Student: The target is a DUF1858 domain-containing protein from Actinomycetota: MSGAAPGKAAPGEGGRPRVRGSTTIAELLRRHPDGSARRLLAAIGVPCAYCGGAPREPITQAARRHGRDPGAFLRVFQALDEGWPADELIAAAQRKTDKKR

The starting binder is this nanobody: EVQLQASGGGLVQAGGSLRLSCAASGRTDDLFTMAWFRQAPGKEREFVTAIYLIRNRTSYTDSVKGRFTISRDNAKNTVYLEMNSLKPEDTAVYYCATTEKYLTSLTRRESHYQYWGQGTQVTVSS

In silico complex, binder last:
């Protein structure tokens, strides 16, 4: 039954690895040369302070540095592989985390 | 900087039509939403309609639904407001506005828009 659907690659086969929490901002920018990752960073309120040299920090670390939920960053950048993310994912990535114990 | 220029206003009889244009210039690459607001004499400026530039999704205030249509041209830096079945209560200065913030909600609040055009007068006579 394997390989029965021509023109469609199985997950992880012939495709690139999924975005992970360890994926860096630099890797996201290279992953999306059409500029959509730059636009999504702007949409979630992470200013283009990375211009001039894409940072090597992971997306989860970038989320924490900006007071955001790392899982929300991961989900919104994973969704970008399939087109512009749903507004619910973007809103989750925009939301500042509550600094409680 | 972003500059907006609204045009296309004028005097029209009730039941008539007008098309407004809003052209954006300057650093327009990071804009996400274009909107129209209006201000009638003696009233506060109110939301009319908006379009999300990435998704082409639209929002309208209730009083203009079915009569007004917001659209953008293929150049992506100009939006239009097609106004049909105009009523005297549509008389106002119409302002276009835009923002670099991605608005997942609250597109209707003028405080969320960063850049504003000078406005164009629409007058609907009875």
């Amino acid at each position: 039954m394997s390989g029965a659907a021509p023109g469609k690659a199985a997950p992880g086969e012939g495709g690139r690895p999924r975005v992970r929490g360890s994926t860096t901002i630099a890797e996201l920018l290279r992953r999306h040369p059409d500029g959509s990752a730059r636009r999504l960073l702007a949409a979630i309120g992470v200013p283009c302070a990375y211009c001039g040299g894409a940072p090597r920090e992971p997306i989860t670390q970038a989320a924490r540095r900006h007071g955001r939920d790392p899982g929300a960053f991961l989900r919104v950048f994973q969704a970008l592989d399939e087109g512009w993310p749903a507004d619910e994912l973007i809103a989750a990535a925009q939301r500042k985390t509550d600094k409680k114990r | 900087e972003v500059q907006l220029q609204a045009s296309g206003g004028g005097l029209v009889q009730a039941g008539g039509s007008l098309r407004l244009s809003c052209a954006a210039s300057g650093r327009t690459d990071d804009l996400f939403t274009m909107a129209w607001f209006r201000q009638a004499p003696g009233k506060e400026r109110e939301f009319v309609t908006a379009i999300y530039l990435i998704r082409n999704r639209t929002s309208y205030t209730d009083s203009v639904k079915g009569r007004f249509t917001i659209s953008r041209d293929n150049a992506k830096n100009t939006v239009y407001l097609e106004m049909n079945s105009l009523k005297p209560e549509d008389t106002a200065v119409y302002y276009c506005a835009t923002t670099e913030k991605y608005l997942t909600s609250l597109t209707r609040r003028e405080s969320h828009y960063q850049y504003w055009g000078q406005g164009t007068q629409v007058t609907v006579s009875s």

Tutor: The structures and binding effects here are computed rather than measured, and may be mistaken.

Student: Numbering sequentially along each chain, without an antibody scheme, the first trial gives the binder Arg55Thr, Thr104Ala and Thr107Val. What happens?

Tutor: Predicted affinity is higher, so this becomes the parent, the design that further substitutions build on. In CDR2, Thr55 still rests against target Trp84, though it gives up the arginine's salt bridge to target Asp87 and hydrogen bond to the backbone of target Pro85. In CDR3, Ala104 lies against target Asp87, whereas threonine touches target Ile90 and Ala91. Position 107 makes no lasting contact either way. The contacts do not readily explain the gain.

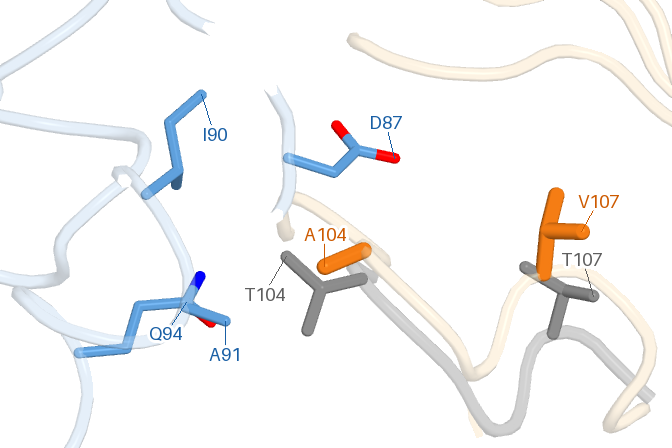
Thr104Ala and Thr107Val, with old side chains gray, new ones orange, and target Asp87, Ile90, Ala91 and Gln94 blue. Each close-up shows one of several predicted models, with close polar atoms joined by dashes; the text counts only contacts that most of the models share.

Student: What about Phe32Gln, Ile54Asp and Arg57Tyr?

Tutor: That variant is predicted to bind far worse, and has no reliable pose. In the parent, CDR1's Phe32 nestles against target Arg39, Ala42, Ala43 and Trp84, while CDR2's Ile54 meets the same arginine and tryptophan. Binder Arg57 pairs with target Asp87. Making two hydrophobic contacts polar while removing that positive charge plausibly undermines the site.

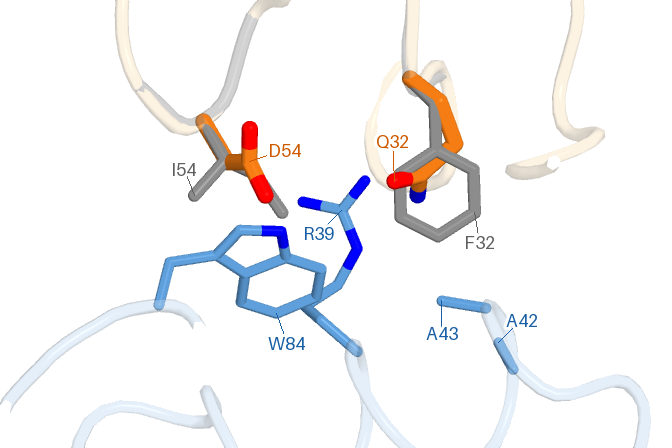
Phe32Gln and Ile54Asp on the parent's pose, with target Arg39, Ala42, Ala43 and Trp84.

Student: And Leu31Glu, Phe32Leu, Ile54His and Arg57Leu?

Tutor: Predicted affinity is much lower, and the binder cannot be placed with confidence. The parent's Leu31 bonds to target Arg39 through its backbone, which glutamate could also do. Likelier causes are the missing ring at 32, a more polar residue at 54, and a leucine at 57 that cannot form a salt bridge.

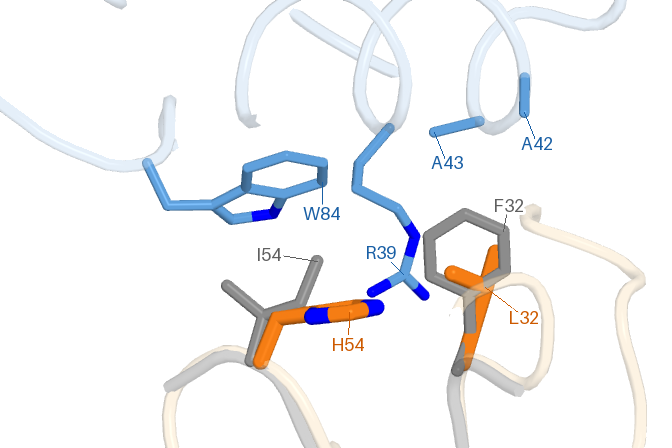
Phe32Leu and Ile54His on the parent's pose, with target Arg39, Ala42, Ala43 and Trp84.

Student: How do Phe32Met, Thr55Ile, Tyr102Gly and Ala104Pro fare?

Tutor: They are computed to be strongly unfavorable, leaving the binding mode uncertain. The parent's Tyr102, in CDR3, lies against target Ala43, Trp84 and Ile90, hydrogen-bonds to target Trp84 and Asp87, and uses its backbone to bond to target Gln94. Glycine removes that whole side chain, and proline may distort the loop, though the changes at 32 and 55 could contribute too.

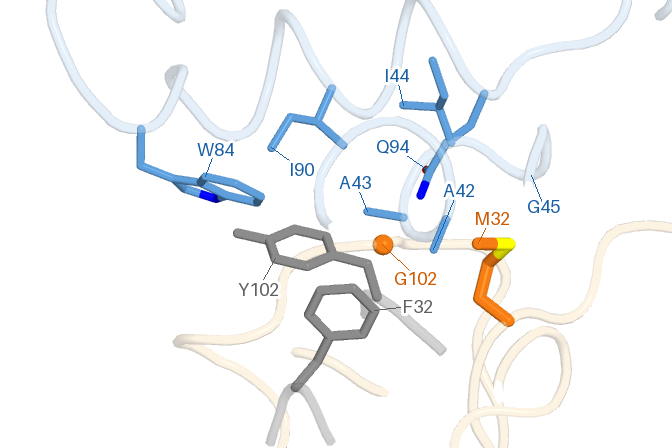
Tyr102Gly and Phe32Met, with target residues including Ala43, Trp84, Ile90 and Gln94.

Student: What comes of Asp30Ser, Leu31Phe, Asn56Gly and His112Phe?

Tutor: This design is predicted to bind better and becomes the parent. Position 30 trades a salt bridge with target Arg38 for a glancing touch on target Arg39, so that bridge appears dispensable. Phe31 keeps the backbone hydrogen bond to target Arg39, and positions 56 and 112 have no steady contact before or after. The benefit may lie in loop shape, since no new contact accounts for it.

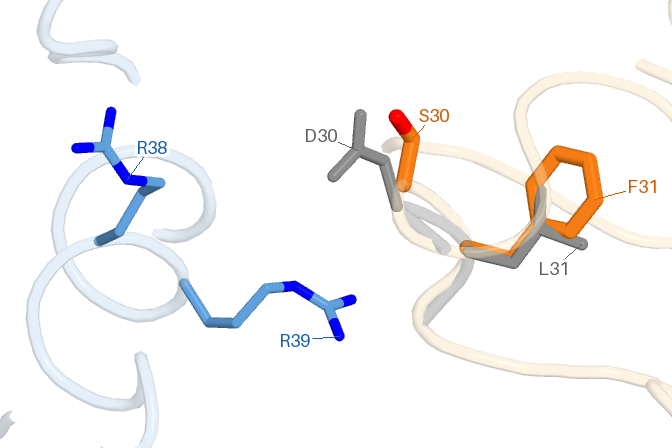
Leu31Phe and Asp30Ser, with target Arg38 and Arg39.

Student: What do Asp29Trp and Tyr102Leu do?

Tutor: They lower predicted affinity sharply, and no dependable pose emerges. Leucine is hydrophobic but cannot supply the tyrosine's ring or side-chain hydrogen bonds. Tryptophan also adds bulk where the parent's Asp29 backbone bonds to target Arg39. Either could be responsible.

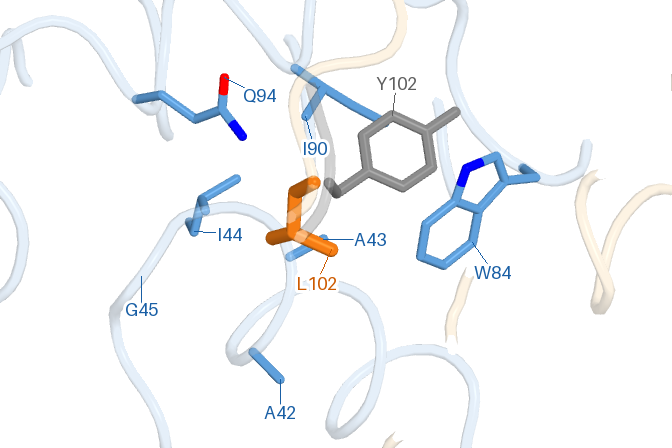
Tyr102Leu on the parent's pose, with target residues including Ala43, Trp84, Ile90 and Gln94.

Student: Suppose the substitutions are Phe32Ile, Ile54Leu, Arg57Lys and Tyr102Phe.

Tutor: The result is predicted to bind much worse, with its placement unresolved. Each swap keeps broadly similar chemistry, but positions 32 and 54 change shape against target Trp84, lysine offers target Asp87 a different charged group, and phenylalanine lacks the tyrosine's hydrogen-bonding hydroxyl. Matching hydrophobicity and charge seems insufficient here.

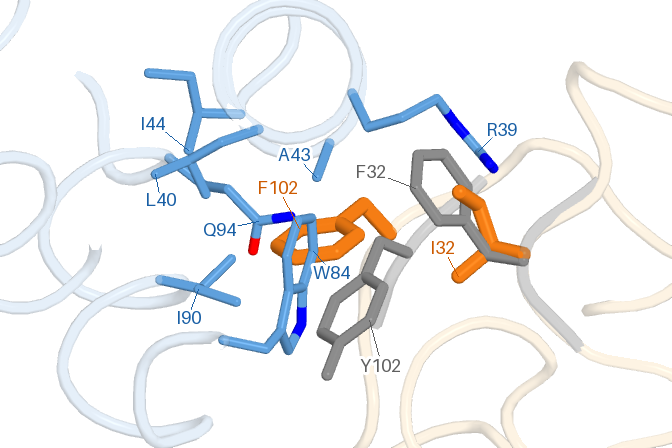
Tyr102Phe and Phe32Ile on the parent's pose, with target residues including Arg39, Ala43, Trp84 and Ile90.

Student: How about Asp29Ser, Phe31Leu, Ile54Phe and Gly56Arg?

Tutor: That set is computed to be highly unfavorable, and yields no trustworthy pose. The parent holds target Arg39 with the backbones of 29 and 31 and the side chain of Ile54, and all three residues change. A ring at 54 may crowd the site, while replacing Gly56 may restrict CDR2.

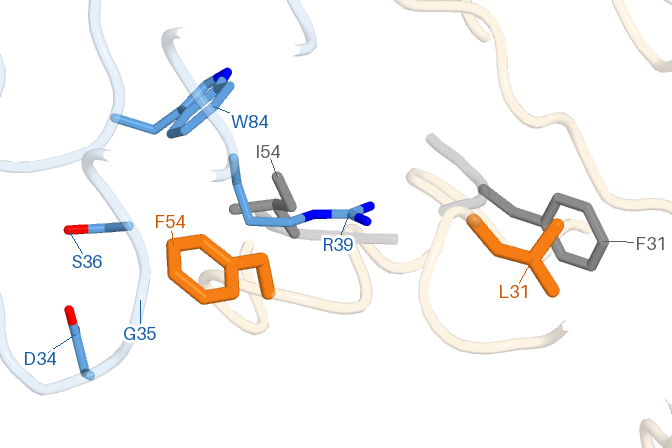
Ile54Phe and Phe31Leu, with target Asp34, Gly35, Ser36, Arg39 and Trp84.

Student: And Phe31Leu with Val107Thr and Arg109Ser?

Tutor: Predicted affinity is far lower, and the pose shifts. Yet Leu31 retains the backbone bond to target Arg39, and neither 107 nor 109 steadily touches the target in either design. The contacts leave this loss unexplained.

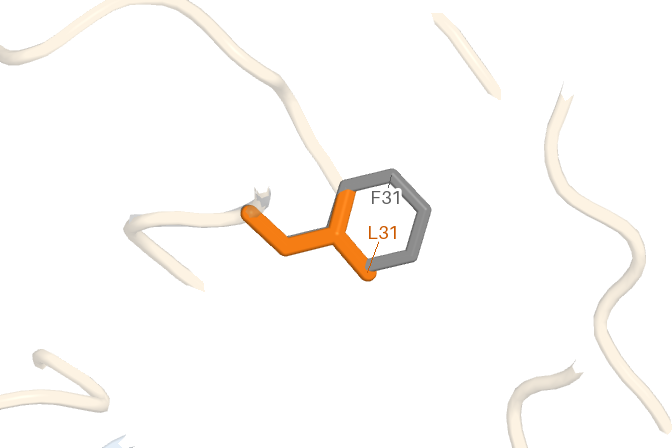
Phe31Leu, with the parent laid onto the variant's pose and no target residue near enough to draw.

Student: What is the effect of Phe31Trp and Thr55Ser?

Tutor: The pair is predicted to bind far worse, without a well-defined pose. Serine lacks a methyl group that may help Thr55 sit against target Trp84. The larger ring at 31 might instead disturb the backbone bond to target Arg39; this trial cannot separate the two.

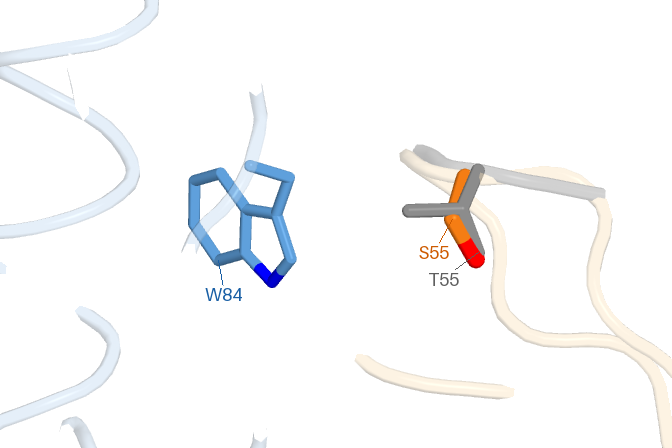
Thr55Ser on the parent's pose, with target Trp84.

Student: What about just Phe31Leu and Ile54Phe?

Tutor: Predicted affinity drops steeply, and the placement is uncertain. So this pair does harm even without the earlier changes at 29 and 56. Leu31 makes its backbone bond in the starting design, which points toward phenylalanine fitting poorly against target Arg39 and Trp84, though losing Phe31 may also cost something.

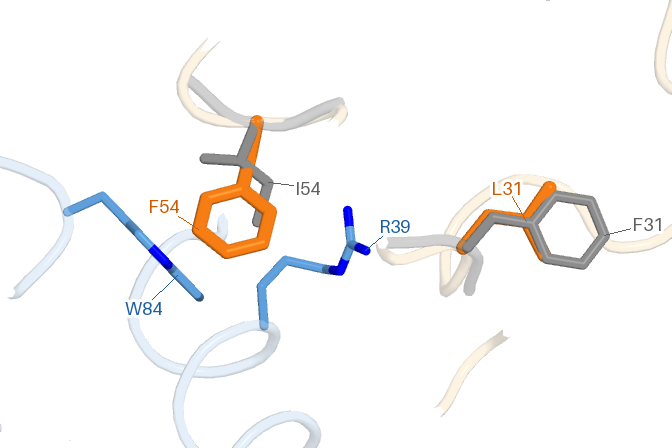
Ile54Phe and Phe31Leu on the parent's pose, with target Arg39 and Trp84.

Student: How does Ser30Trp with Ile54Val turn out?

Tutor: It is computed to be very unfavorable. Trp30 gains packing against target Ala42 and Tyr50, where serine only grazes target Arg39. However, the shorter Val54 keeps target Trp84 while losing target Arg39, and binder Asp29 loses its backbone bond to that arginine. The new packing apparently cannot offset a looser hold there.

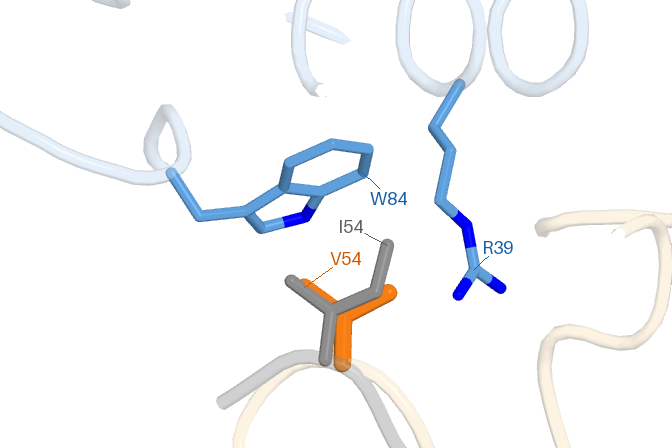
Ile54Val, with target Arg39 and Trp84.

Student: And Arg57Lys with Ala104His?

Tutor: This variant is predicted to bind much worse. His104 keeps alanine's contact with target Asp87 and adds a hydrogen bond, but Lys57 loses the salt bridge to that aspartate and finds no steady partner. Arginine's reach and forked tip may matter beyond its charge, or the bulkier histidine may compete for the same carboxylate.

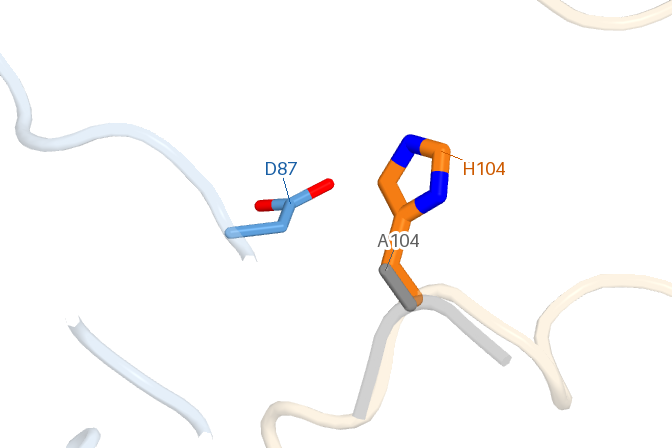
Ala104His, with target Asp87.

Student: What follows from Phe31Leu, Ile54Leu and Leu103Ser?

Tutor: Much lower predicted affinity, with no reliable docking. The parent's Leu103 only brushes target Gln94, so little direct contact is at stake there. Leucine at 54 branches differently from isoleucine and may fit target Arg39 and Trp84 less well, but the change at 31 clouds that reading.

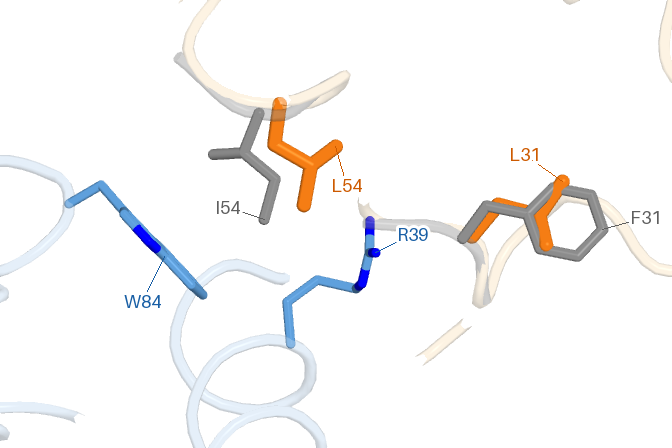
Ile54Leu and Phe31Leu on the parent's pose, with target Arg39 and Trp84.

Student: How do Phe32Asp, Ile54Tyr and Thr55Leu compare with the parent?

Tutor: They are computed to be strongly unfavorable, and the pose is in doubt. All three parent residues lean on target Trp84. Aspartate would put a charge into that largely nonpolar contact, while tyrosine and leucine could overfill the space beside it.

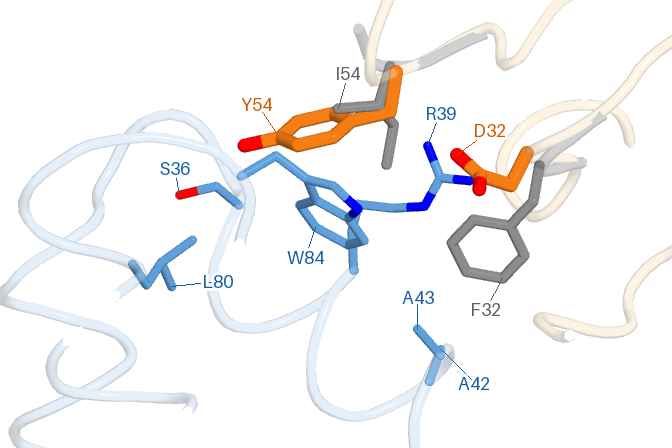
Ile54Tyr and Phe32Asp on the parent's pose, with target residues including Arg39, Ala42, Ala43 and Trp84.

Student: What about Thr33Ile and Leu103Asn?

Tutor: Predicted affinity is higher, and both pass into the parent. Position 33 has no lasting target contact as either residue, and Asn103 drops leucine's faint touch on target Gln94. The contacts offer no clear cause. These positions neighbor binder Phe32 and Tyr102, so they might help position those rings.

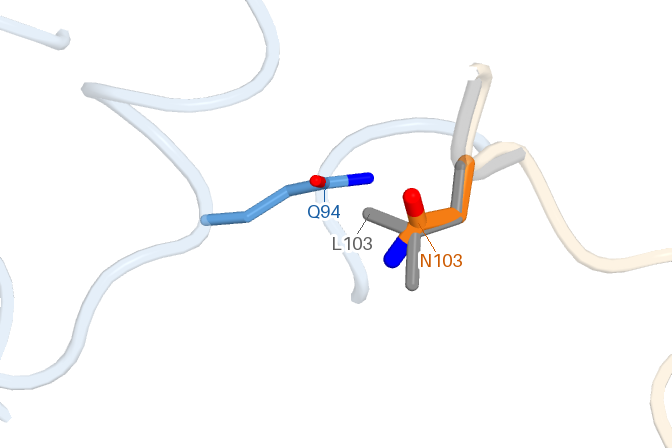
Leu103Asn, with target Gln94.

Student: What happens with Phe32Leu and Arg57His?

Tutor: The design is predicted to bind far worse, and cannot be placed reliably. Leucine probably covers the patch around target Ala42, Ala43 and Trp84 less well than a flat ring. Histidine, shorter than arginine and mostly neutral, is an unlikely salt-bridge partner for target Asp87.

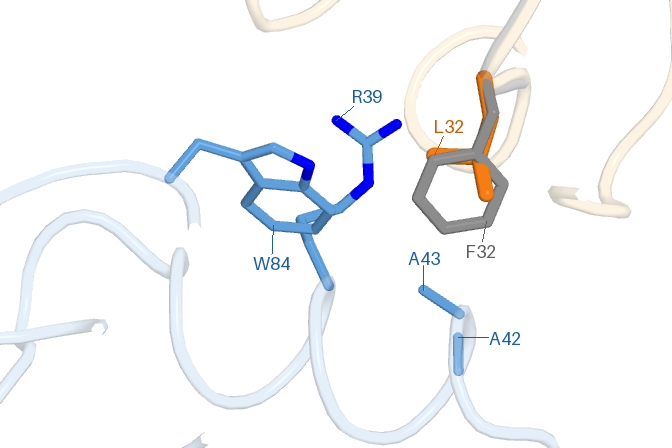
Phe32Leu on the parent's pose, with target Arg39, Ala42, Ala43 and Trp84.

Student: And Asp29Glu, Ser30Arg and Tyr102Lys?

Tutor: Predicted affinity is far lower, and the binder adopts a different pose. Glu29 keeps the backbone bond to target Arg39, while Arg30 now meets target Trp84 and forms a salt bridge with target Asp87. Lys102 leaves the tyrosine's site, hydrogen-bonding to target His32 and Ser36 and pairing with target Asp34. It also lies against target Glu82 and Gly83, bonding backbone to backbone with the former. These largely polar contacts seem a poor exchange for the tyrosine's fit.

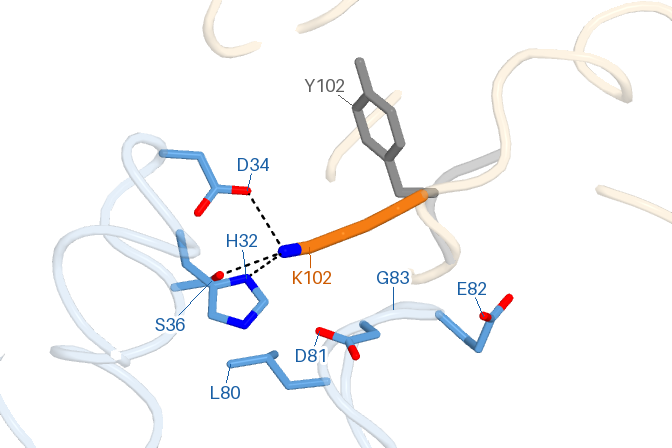
Tyr102Lys, with the parent laid onto the variant's pose and target residues including His32, Asp34, Ser36 and Glu82.

Student: Which design is best overall?

Tutor: The one carrying Asp30Ser, Leu31Phe, Thr33Ile, Arg55Thr, Asn56Gly, Leu103Asn, Thr104Ala, Thr107Val and His112Phe. It is predicted to bind far better than the start, with a confidently modelled interface. Its sequence is: EVQLQASGGGLVQAGGSLRLSCAASGRTDSFFIMAWFRQAPGKEREFVTAIYLITGRTSYTDSVKGRFTISRDNAKNTVYLEMNSLKPEDTAVYYCATTEKYNASLVRRESFYQYWGQGTQVTVSS

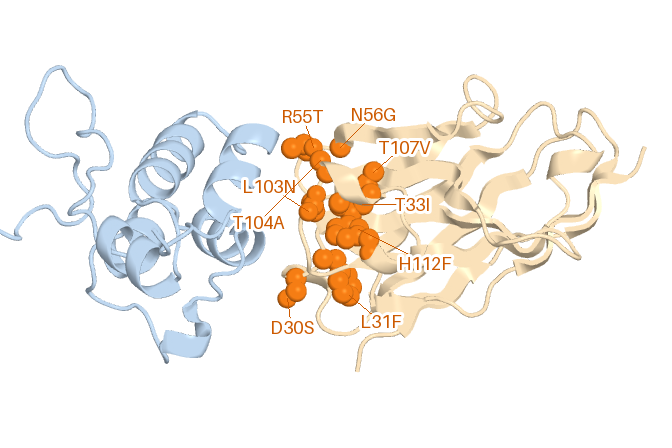
The final complex, with the target pale blue, the binder pale orange, and side chains that differ from the start as orange spheres.

Student: So what does this target want from a binder?

Tutor: The predictions favor a closely fitted hydrophobic cluster around target Trp84 and the helix bearing target Arg39, Ala42 and Ala43. The binder supplies phenylalanine at 32, isoleucine at 54, and tyrosine at 102, which both packs and hydrogen-bonds. Around these, they favor arginine at 57 and a small alanine at 104 beside target Asp87, threonine at 55 against target Trp84, and backbone bonds from 29 and 31 to target Arg39.

They disfavor replacing binder Phe32, Ile54, Arg57 or Tyr102, even with similar residues or in exchange for new contacts, although none of these is changed in isolation. The predicted gains come from substitutions outside that core. Such changes can also be costly, so the favored ones are those that preserve both the core and its pose.